The binder covers a largely helical surface of a TetR/AcrR family transcriptional regulator from Thermomonosporaceae. Hydrophobic side chains from several helices form the middle of this surface, with charged residues and a short loop around its edge. The binder is a nanobody (VHH) of 126 residues, numbered sequentially along the chain rather than by an antibody scheme. All structures and effects on binding described here are computed, not measured.

Target sequence: MRCIERQRPPDDGASSGGPRSGDRRPGGLRLAEVYDPARPGLPRGRSSLPAPVVRKAQRERLLGAVISAVAEHGYPGTTVAMVVARARVSRKAFYDHFTGLEDCFLTALADAQKVILRELMNAPKGLGEKPSPLAVLQAGLRSYLTLCAREPEYARCILVELPAVGPRALKGRNKAYGAVADVLRLWREHAAKRHPEWPPVEETAYRAAVGAIAELITAHVCAGDAAGLPALHGPLTAILLRILAAPLPYDG

Starting nanobody: QVQLVESGGGLVQAGGSLRLSCAASGRTSSINAMGWFRQAPGKEREIVGAITWLFDVTYYADSVRGRVTISRDYAQNTVYLQMNSLKPEDTAVYYCAAEEEATVYPKTKPEDYDYWGQGTQVTVSS

Backbone model:
Amino acid sequence: MRCIERQRPPDDGASSGGPRSGDRRPGGLRLAEVYDPARPGLPRGRSSLPAPVVRKAQRERLLGAVISAVAEHGYPGTTVAMVVARARVSRKAFYDHFTGLEDCFLTALADAQKVILRELMNAPKGLGEKPSPLAVLQAGLRSYLTLCAREPEYARCILVELPAVGPRALKGRNKAYGAVADVLRLWREHAAKRHPEWPPVEETAYRAAVGAIAELITAHVCAGDAAGLPALHGPLTAILLRILAAPLPYDG
Amino acid sequence: QVQLVESGGGLVQAGGSLRLSCAASGRTSSINAMGWFRQAPGKEREIVGAITWLFDVTYYADSVRGRVTISRDYAQNTVYLQMNSLKPEDTAVYYCAAEEEATVYPKTKPEDYDYWGQGTQVTVSS
Repeated sequence: MRCIERQRPPDDGASSGGPRSGDRRPGGLRLAEVYDPARPGLPRGRSSLPAPVVRKAQRERLLGAVISAVAEHGYPGTTVAMVVARARVSRKAFYDHFTGLEDCFLTALADAQKVILRELMNAPKGLGEKPSPLAVLQAGLRSYLTLCAREPEYARCILVELPAVGPRALKGRNKAYGAVADVLRLWREHAAKRHPEWPPVEETAYRAAVGAIAELITAHVCAGDAAGLPALHGPLTAILLRILAAPLPYDG
Repeated sequence: QVQLVESGGGLVQAGGSLRLSCAASGRTSSINAMGWFRQAPGKEREIVGAITWLFDVTYYADSVRGRVTISRDYAQNTVYLQMNSLKPEDTAVYYCAAEEEATVYPKTKPEDYDYWGQGTQVTVSS
């Protein structure tokens, strides 16, 4: 089922251009830099900047631009020309980095999926020592919902646009969902050490839980309400506890 | 900027037991896994076992499986290696290591670990 197309504003991600570097958590990576038309173009050829610095900057601009363009126009409506125009990078430089639009887009999504998993694994560290299983689950869920609300273009690309790329892209997303399911399984196994009366959980329940959460978030993104995602924390916690047969007290 | 200090090494007779400790200090909030490695004379450094910080997921090398247990003291940022039924081939310098990369399962190769202790000698006499 396809969303009715709802475009974000064009390339002006001007909600904040300021404090990105230096304030990031160790090991944290921004999902994307939003295209900024005031940002100067990159030098060409033998500039005063080292070639690796220029190459890294080109890659980052192209990855942010493809996410922005696909979120606005949809995957089928996006061209290499649109991406290079947004990135303010030459078409030649694009092909120095990527074989085509699909390669660029899937690379951006793969990078984002690694960041998402890192955020999930790091979210409980703010809870102090020996946090309860419920607190750990809630920290991960809250972190993910907040990330989607903060990065709605990436959420749209991963949840809504990626299927239009085709079977290889879907296989990649299913692998990423499997990694999240592994986090849930390890969480459940760890929590169950304190609850020997809990029933066994079918292995398919973990992927089902990921699918349920992903579908409910997708519905919010399709409705243009990524900002409302953090409010789902209570209902989604309750759903996870039921699917994973983890009857922790929760009044959500 | 994580520091690791091992203790508990020494001489023990075959069949005996020994408990190694590794205390982590500094910016320990960055740690996602800790492991124990060993290096016998003339051999490469090899994993003994490891534990992840979030869900206590453990790994044990086949050569020690069933004879060692890794556990944590969350309050003291300390990881323990309990070794039982020790054999002369367990003689080695034992190193504690810590990994910063977020991971679901422990890594098993030395190059994947970011911080290392100075090592503690374990000698198992026959």

In the starting model, CDR2 residue F55 lies among target V136, V183, L186, W187 and H190, flanked by binder L54, D56 and V57. CDR1 hydrogen-bonds to target K125, and CDR3 reaches target R118, M121, D182, R185 and L186. Each variant carries binder substitutions and is compared with the reference, the best design up to that point, initially the starting nanobody.

Variant 1, N32G+L54I, is a much poorer predicted binder. In the reference, CDR1 residue N32 hydrogen-bonds to target K125, and L54 rests against target M121 and P124. Glycine removes the polar side chain and loosens the backbone, while isoleucine moves the branch point closer to the main chain. The model cannot place the variant reliably, and the two effects cannot be separated.

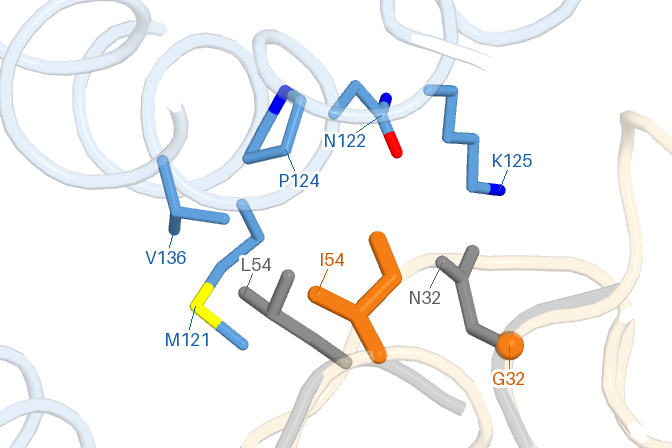
N32G and L54I laid onto the reference pose near target M121, P124 and K125, with old side chains gray, new ones orange and target residues blue. Only one of the repeated predictions is pictured each time, with dashes for its possible hydrogen bonds; the discussion ignores those that don't recur across predictions.

Variant 2, L54Q+F55I+D56N, is far less likely to bind, by the model. No dependable complex emerges. Glutamine brings a polar amide to target M121 and P124, isoleucine replaces the ring that spans the hydrophobic patch around target W187, and asparagine removes the charge beside target H190. Reduced nonpolar contact in CDR2 is a plausible cause.

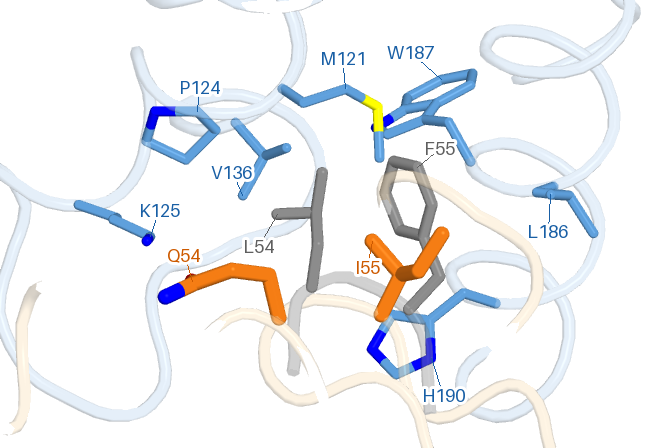
L54Q and F55I superimposed on the reference pose, with target M121, P124, W187 and H190.

S29G+N32L+V104A, variant 3, gives a much poorer predicted binder. Binder S29, through its backbone, and N32 both hydrogen-bond to target K125 in the reference, while CDR3 residue V104 contacts target D182 and L186. Leucine cannot make the side-chain hydrogen bond and alanine offers less surface than valine, so both loops may lose grip. The variant's position is too uncertain to confirm this.

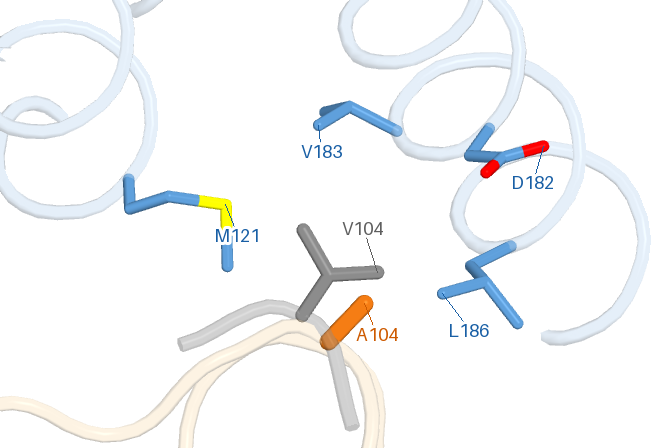
V104A laid onto the reference pose beside target D182, V183 and L186.

Variant 4, N32A+D56E, is a better predicted binder and becomes the reference. A32 only grazes target K125, and the backbone bonds from binder S29 and I31 to that lysine also disappear. In their place, CDR3 forms backbone hydrogen bonds from E100 to target K125 and from A102 to target N122. E56 keeps the aspartate's contact with target H190, and binder L54 exchanges target M121 for V136. The gain may reflect this reseating, although neither substitution can be credited alone.

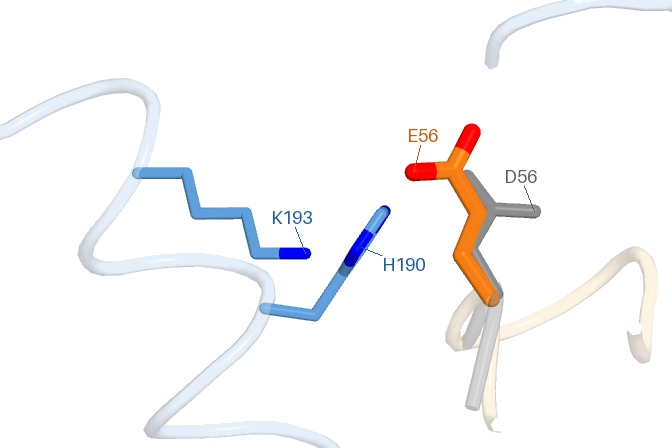
D56E beside target H190 and K193.

With L54I+E56F, variant 5 is much less likely to bind, by the model. L54 now sits against target P124 and V136, and E56 against target H190. Isoleucine alters the shape at the first site, and phenylalanine replaces a flexible acid with a rigid ring at the second. No reliable pose results. L54I also occurs in variant 1, which casts suspicion on it without isolating it.

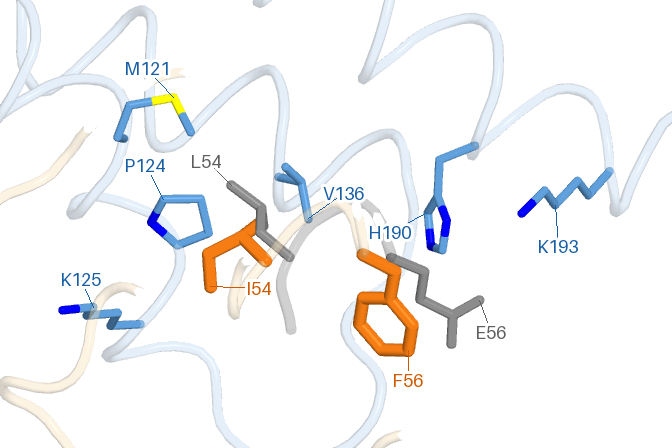
L54I and E56F with target P124, V136, H190 and K193.

Variant 6 carries only F55S and is a far poorer predicted binder. The reference ring contacts target M121, V136, L186, W187 and H190, whereas the serine variant finds no convincing placement. A small hydroxyl side chain would leave this largely nonpolar pocket unfilled. The single substitution supports a role for F55 as an anchor.

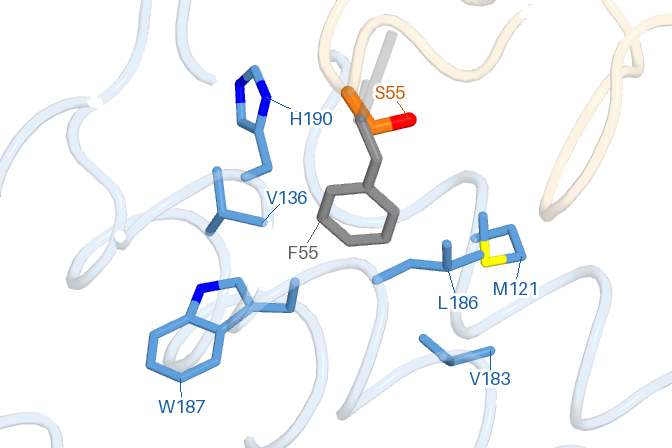
F55S placed on the reference pose among target M121, V136, L186, W187 and H190.

L54F, variant 7, also makes binding far less likely, by the model. Leucine fits against target P124 and V136, but with phenylalanine the binding mode is unresolved. Both side chains are nonpolar, so hydrophobicity alone appears insufficient here. The site probably selects for shape, and a broad, flat ring may not fit.

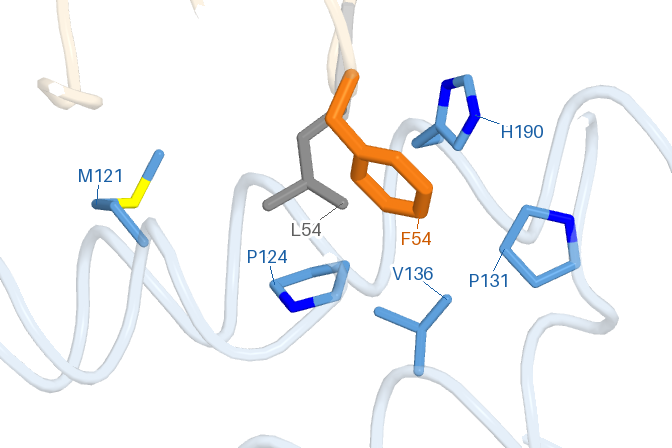
L54F near target P124, P131 and V136.

Variant 8, S30T+L54D+F55I, is a much poorer predicted binder. Binder S30 only brushes target K125, so threonine disturbs little direct contact. Aspartate, however, puts a charge against nonpolar target P124 and V136, and isoleucine again removes the aromatic ring at position 55. These CDR2 changes are the likelier cause, although the model offers no trustworthy pose to inspect.

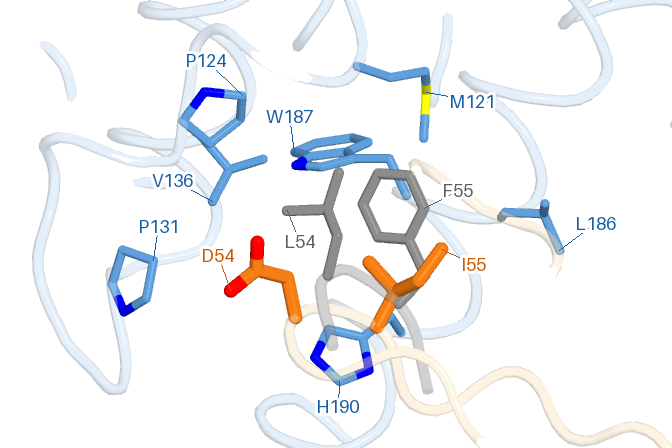
L54D and F55I overlaid on the reference pose, with target P124, V136, L186 and W187.

Variant 9 combines E56D+E101G and is far less likely to bind, by the model. Position 56, beside target H190, reverts to the shorter acid, and CDR3 loses the glutamate that forms a salt bridge with target R118. The complex is no longer well defined. Because the starting design accommodates D56, the lost charge pair or glycine's added flexibility is the more probable explanation.

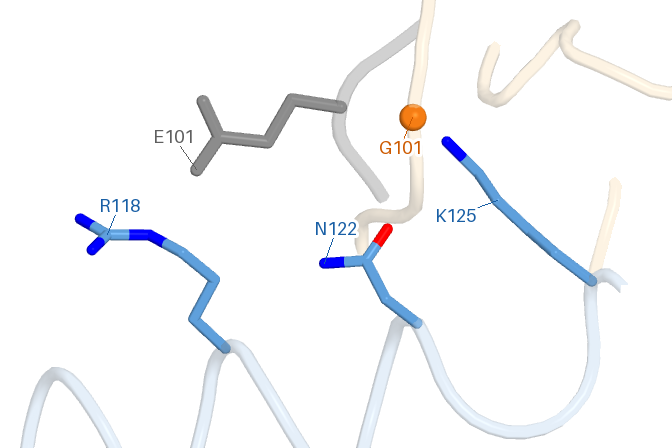
E101G laid onto the reference pose near target R118, N122 and K125.

I31T+A102P+V104I makes variant 10 a better predicted binder, and all three substitutions are carried forward. Position 31 has no persistent target contact before or after. P102 keeps the alanine's contacts with target M121 and N122 and adds K125, but gives up the backbone hydrogen bond to N122. Whereas V104 touches target L117 and M121, I104 reaches L117, A179 and V183. A stiffer CDR3 and fuller nonpolar contact could both contribute, but their shares are unknown.

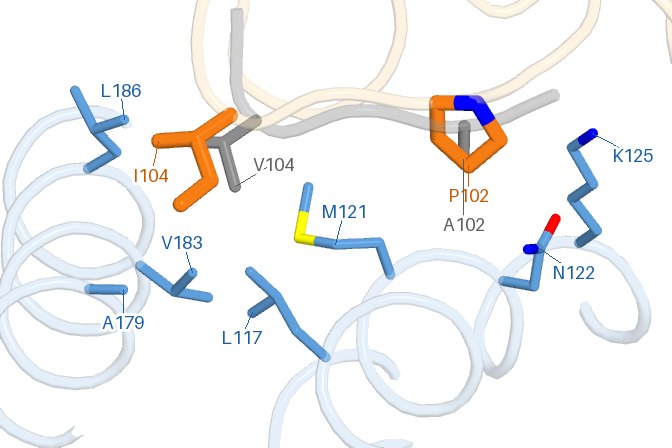
A102P and V104I with target L117, M121, N122, K125, A179 and V183.

Variant 11, E100P+I104F, is much less likely to bind, by the model. P100 loses the backbone hydrogen bond to target K125 and makes no lasting contact. F104 keeps target V183 but trades L117 and A179 for L120 and M121. Binder W53 gains a hydrogen bond to the backbone of target E129, yet binder L54 leaves target V136, P102 leaves target N122, and Y105 loses its hydrogen bond to target R185. These scattered losses suggest that the proline, the larger ring or both shift the whole binder.

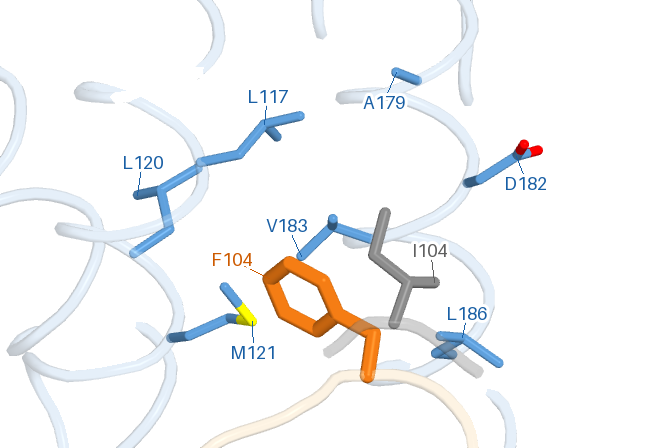
I104F among target L117, L120, M121, A179 and V183.

A far poorer predicted binder results from S29E+L54T+P102R, variant 12. Binder S29 has no regular target contact in the reference. Threonine offers target P124 and V136 less nonpolar surface than leucine does, and arginine replaces the compact proline against target M121, N122 and K125, bringing a positive charge near the lysine. Either change could explain why the model fails to settle on a pose.

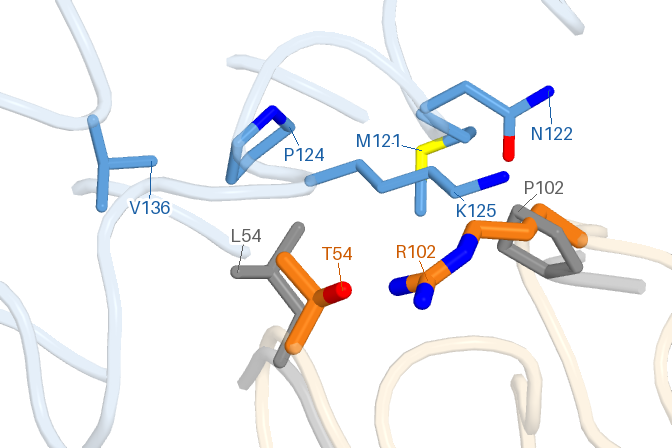
L54T and P102R near target M121, N122, P124, K125 and V136.

Variant 13, A33E, is more likely to bind, by the model, and becomes the reference. Neither alanine nor glutamate at this CDR1 position contacts the target consistently. The differences appear in CDR3, where E101 gains close contact with target R118 and Y105 with target D182. An indirect effect on loop position is possible, but the contacts do not establish a mechanism.

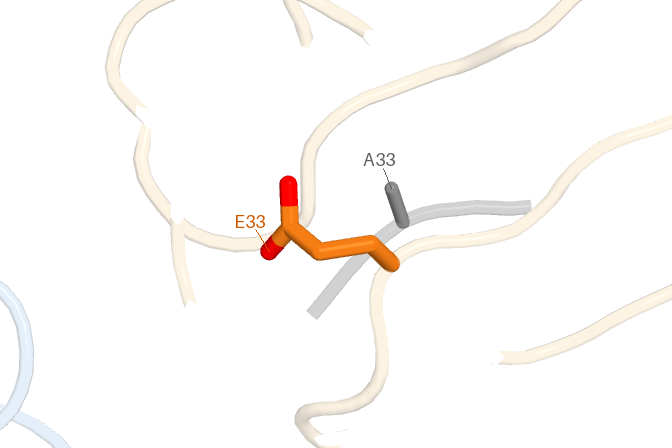
A33E, with no target residue close enough to be drawn.

V57D makes variant 14 a much poorer predicted binder. This CDR2 valine lies against target L186, and with aspartate the model yields no credible complex. Burying a carboxylate against leucine would cost hydration without supplying a polar partner, which suggests that even this small contact needs to stay nonpolar.

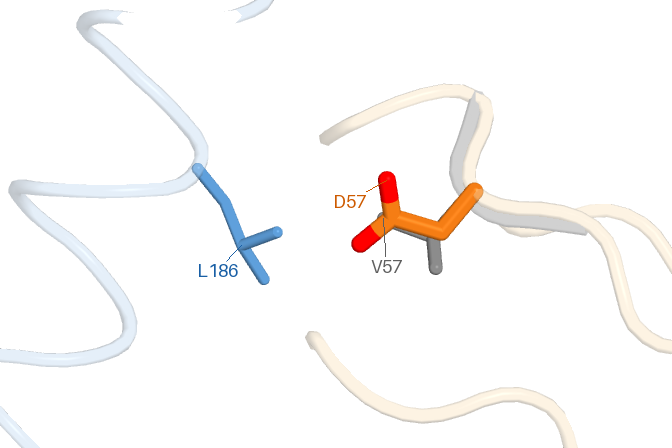
V57D laid onto the reference pose next to target L186.

Variant 15, S30A+W53R+I104W, is far less likely to bind, by the model. Binder S30 is only marginally in touch with target E129, but CDR2 residue W53 lies against target P124 and K125 and hydrogen-bonds to the E129 backbone. Arginine replaces that ring with a positive charge near the lysine, while tryptophan at 104 may overfill the space by target L117, A179 and V183. With the pose undetermined, both explanations remain inferences.

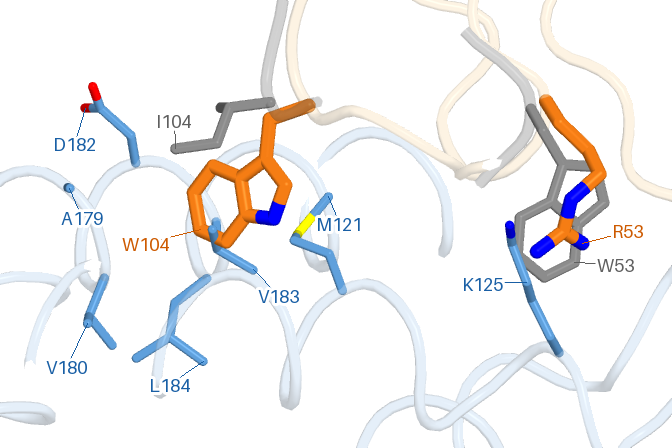
W53R and I104W superimposed on the reference pose, with target K125, A179, D182 and V183.

Variant 16, L54V+E56Y, is a much poorer predicted binder. The shorter V54 contacts target M121 instead of P124 and V136. Y56 still meets target H190, but the neighboring binder residue F55 loses its backbone hydrogen bond to that histidine. CDR2 therefore seems less well seated, whether through the smaller aliphatic side chain, the new ring or both.

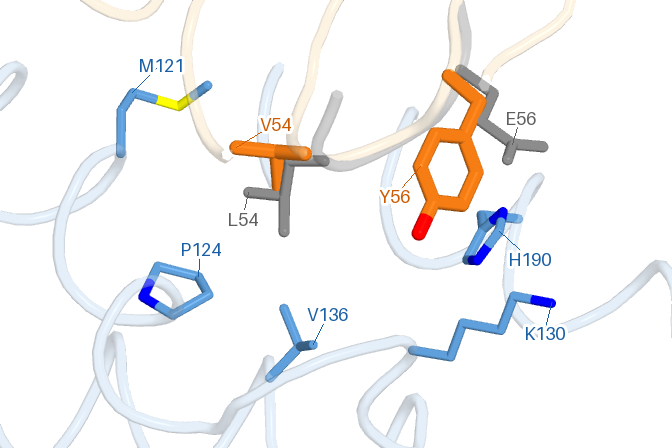
L54V and E56Y with target M121, P124, V136 and H190.

With W53D+I104V, variant 17 is far less likely to bind, by the model. Aspartate removes the indole that covers target P124 and K125 and bonds to the E129 backbone, and valine shortens the side chain facing target L117, A179 and V183. No clear binding mode remains. Earlier references accommodate V104, so W53D is the stronger suspect, even though an acid might seem a natural partner for the lysine.

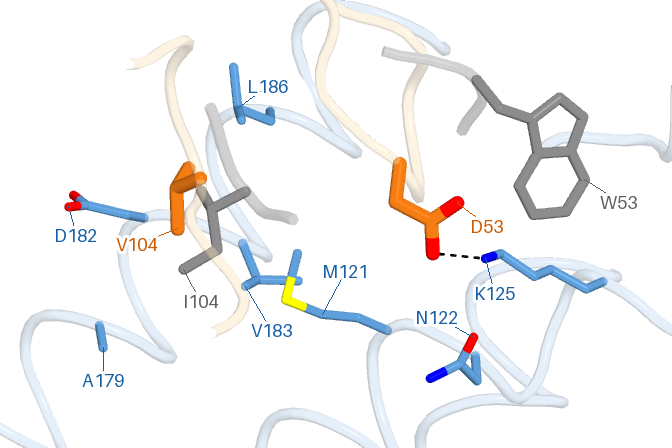
W53D and I104V near target K125, A179 and V183.

The best design overall is variant 13, which carries I31T+N32A+A33E+D56E+A102P+V104I relative to the start. It is a far better predicted binder than the starting nanobody, and its interface is modelled with confidence. In this model T31 also contacts target K125, and framework residue Y74 rests against target E129 and K130.

Final nanobody: QVQLVESGGGLVQAGGSLRLSCAASGRTSSTAEMGWFRQAPGKEREIVGAITWLFEVTYYADSVRGRVTISRDYAQNTVYLQMNSLKPEDTAVYYCAAEEEPTIYPKTKPEDYDYWGQGTQVTVSS

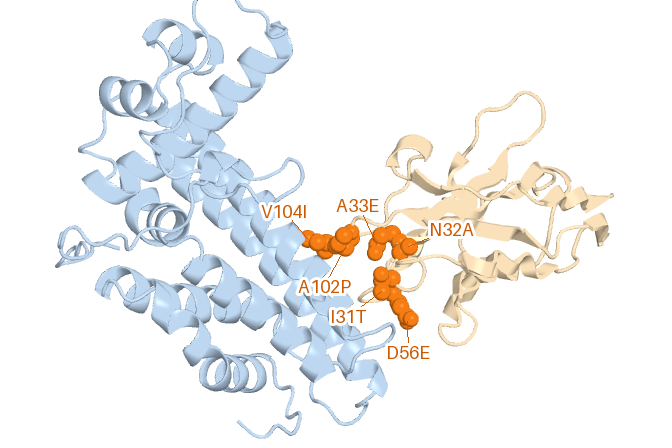
The whole final complex, with the target pale blue, the binder pale orange and side chains that differ from the start as orange spheres.

The predictions favor a closely fitted, hydrophobic CDR2. They call for an aromatic ring at binder position 55, filling the pocket of target V136, V183, L186, W187 and H190, for leucine at 54 against target P124 and V136, and for a small nonpolar residue at 57 against target L186. Single substitutions support these three positions. Tryptophan at 53, over target P124 and K125, and glutamate at 56, beside target H190, rest on evidence from combined changes.

In CDR3, the favored design has proline at 102 against target M121, N122 and K125, and a medium-sized aliphatic residue at 104 facing target L117, A179 and V183. Polar contacts border these: binder E100 bonds through the backbone to target K125, E101 pairs with target R118, and Y105 hydrogen-bonds to target D182 and R185. CDR1 can give up its original hydrogen bonds, and glutamate at 33 is favored without touching the target.

The predictions disfavor a small polar residue at 55, a charge at 57 and a ring at 54, and every variant that replaces L54 is a much poorer predicted binder. With less certainty, they also argue against charged residues at 53, aromatic residues at 56 or 104, proline at 100 and loss of the acid at 101.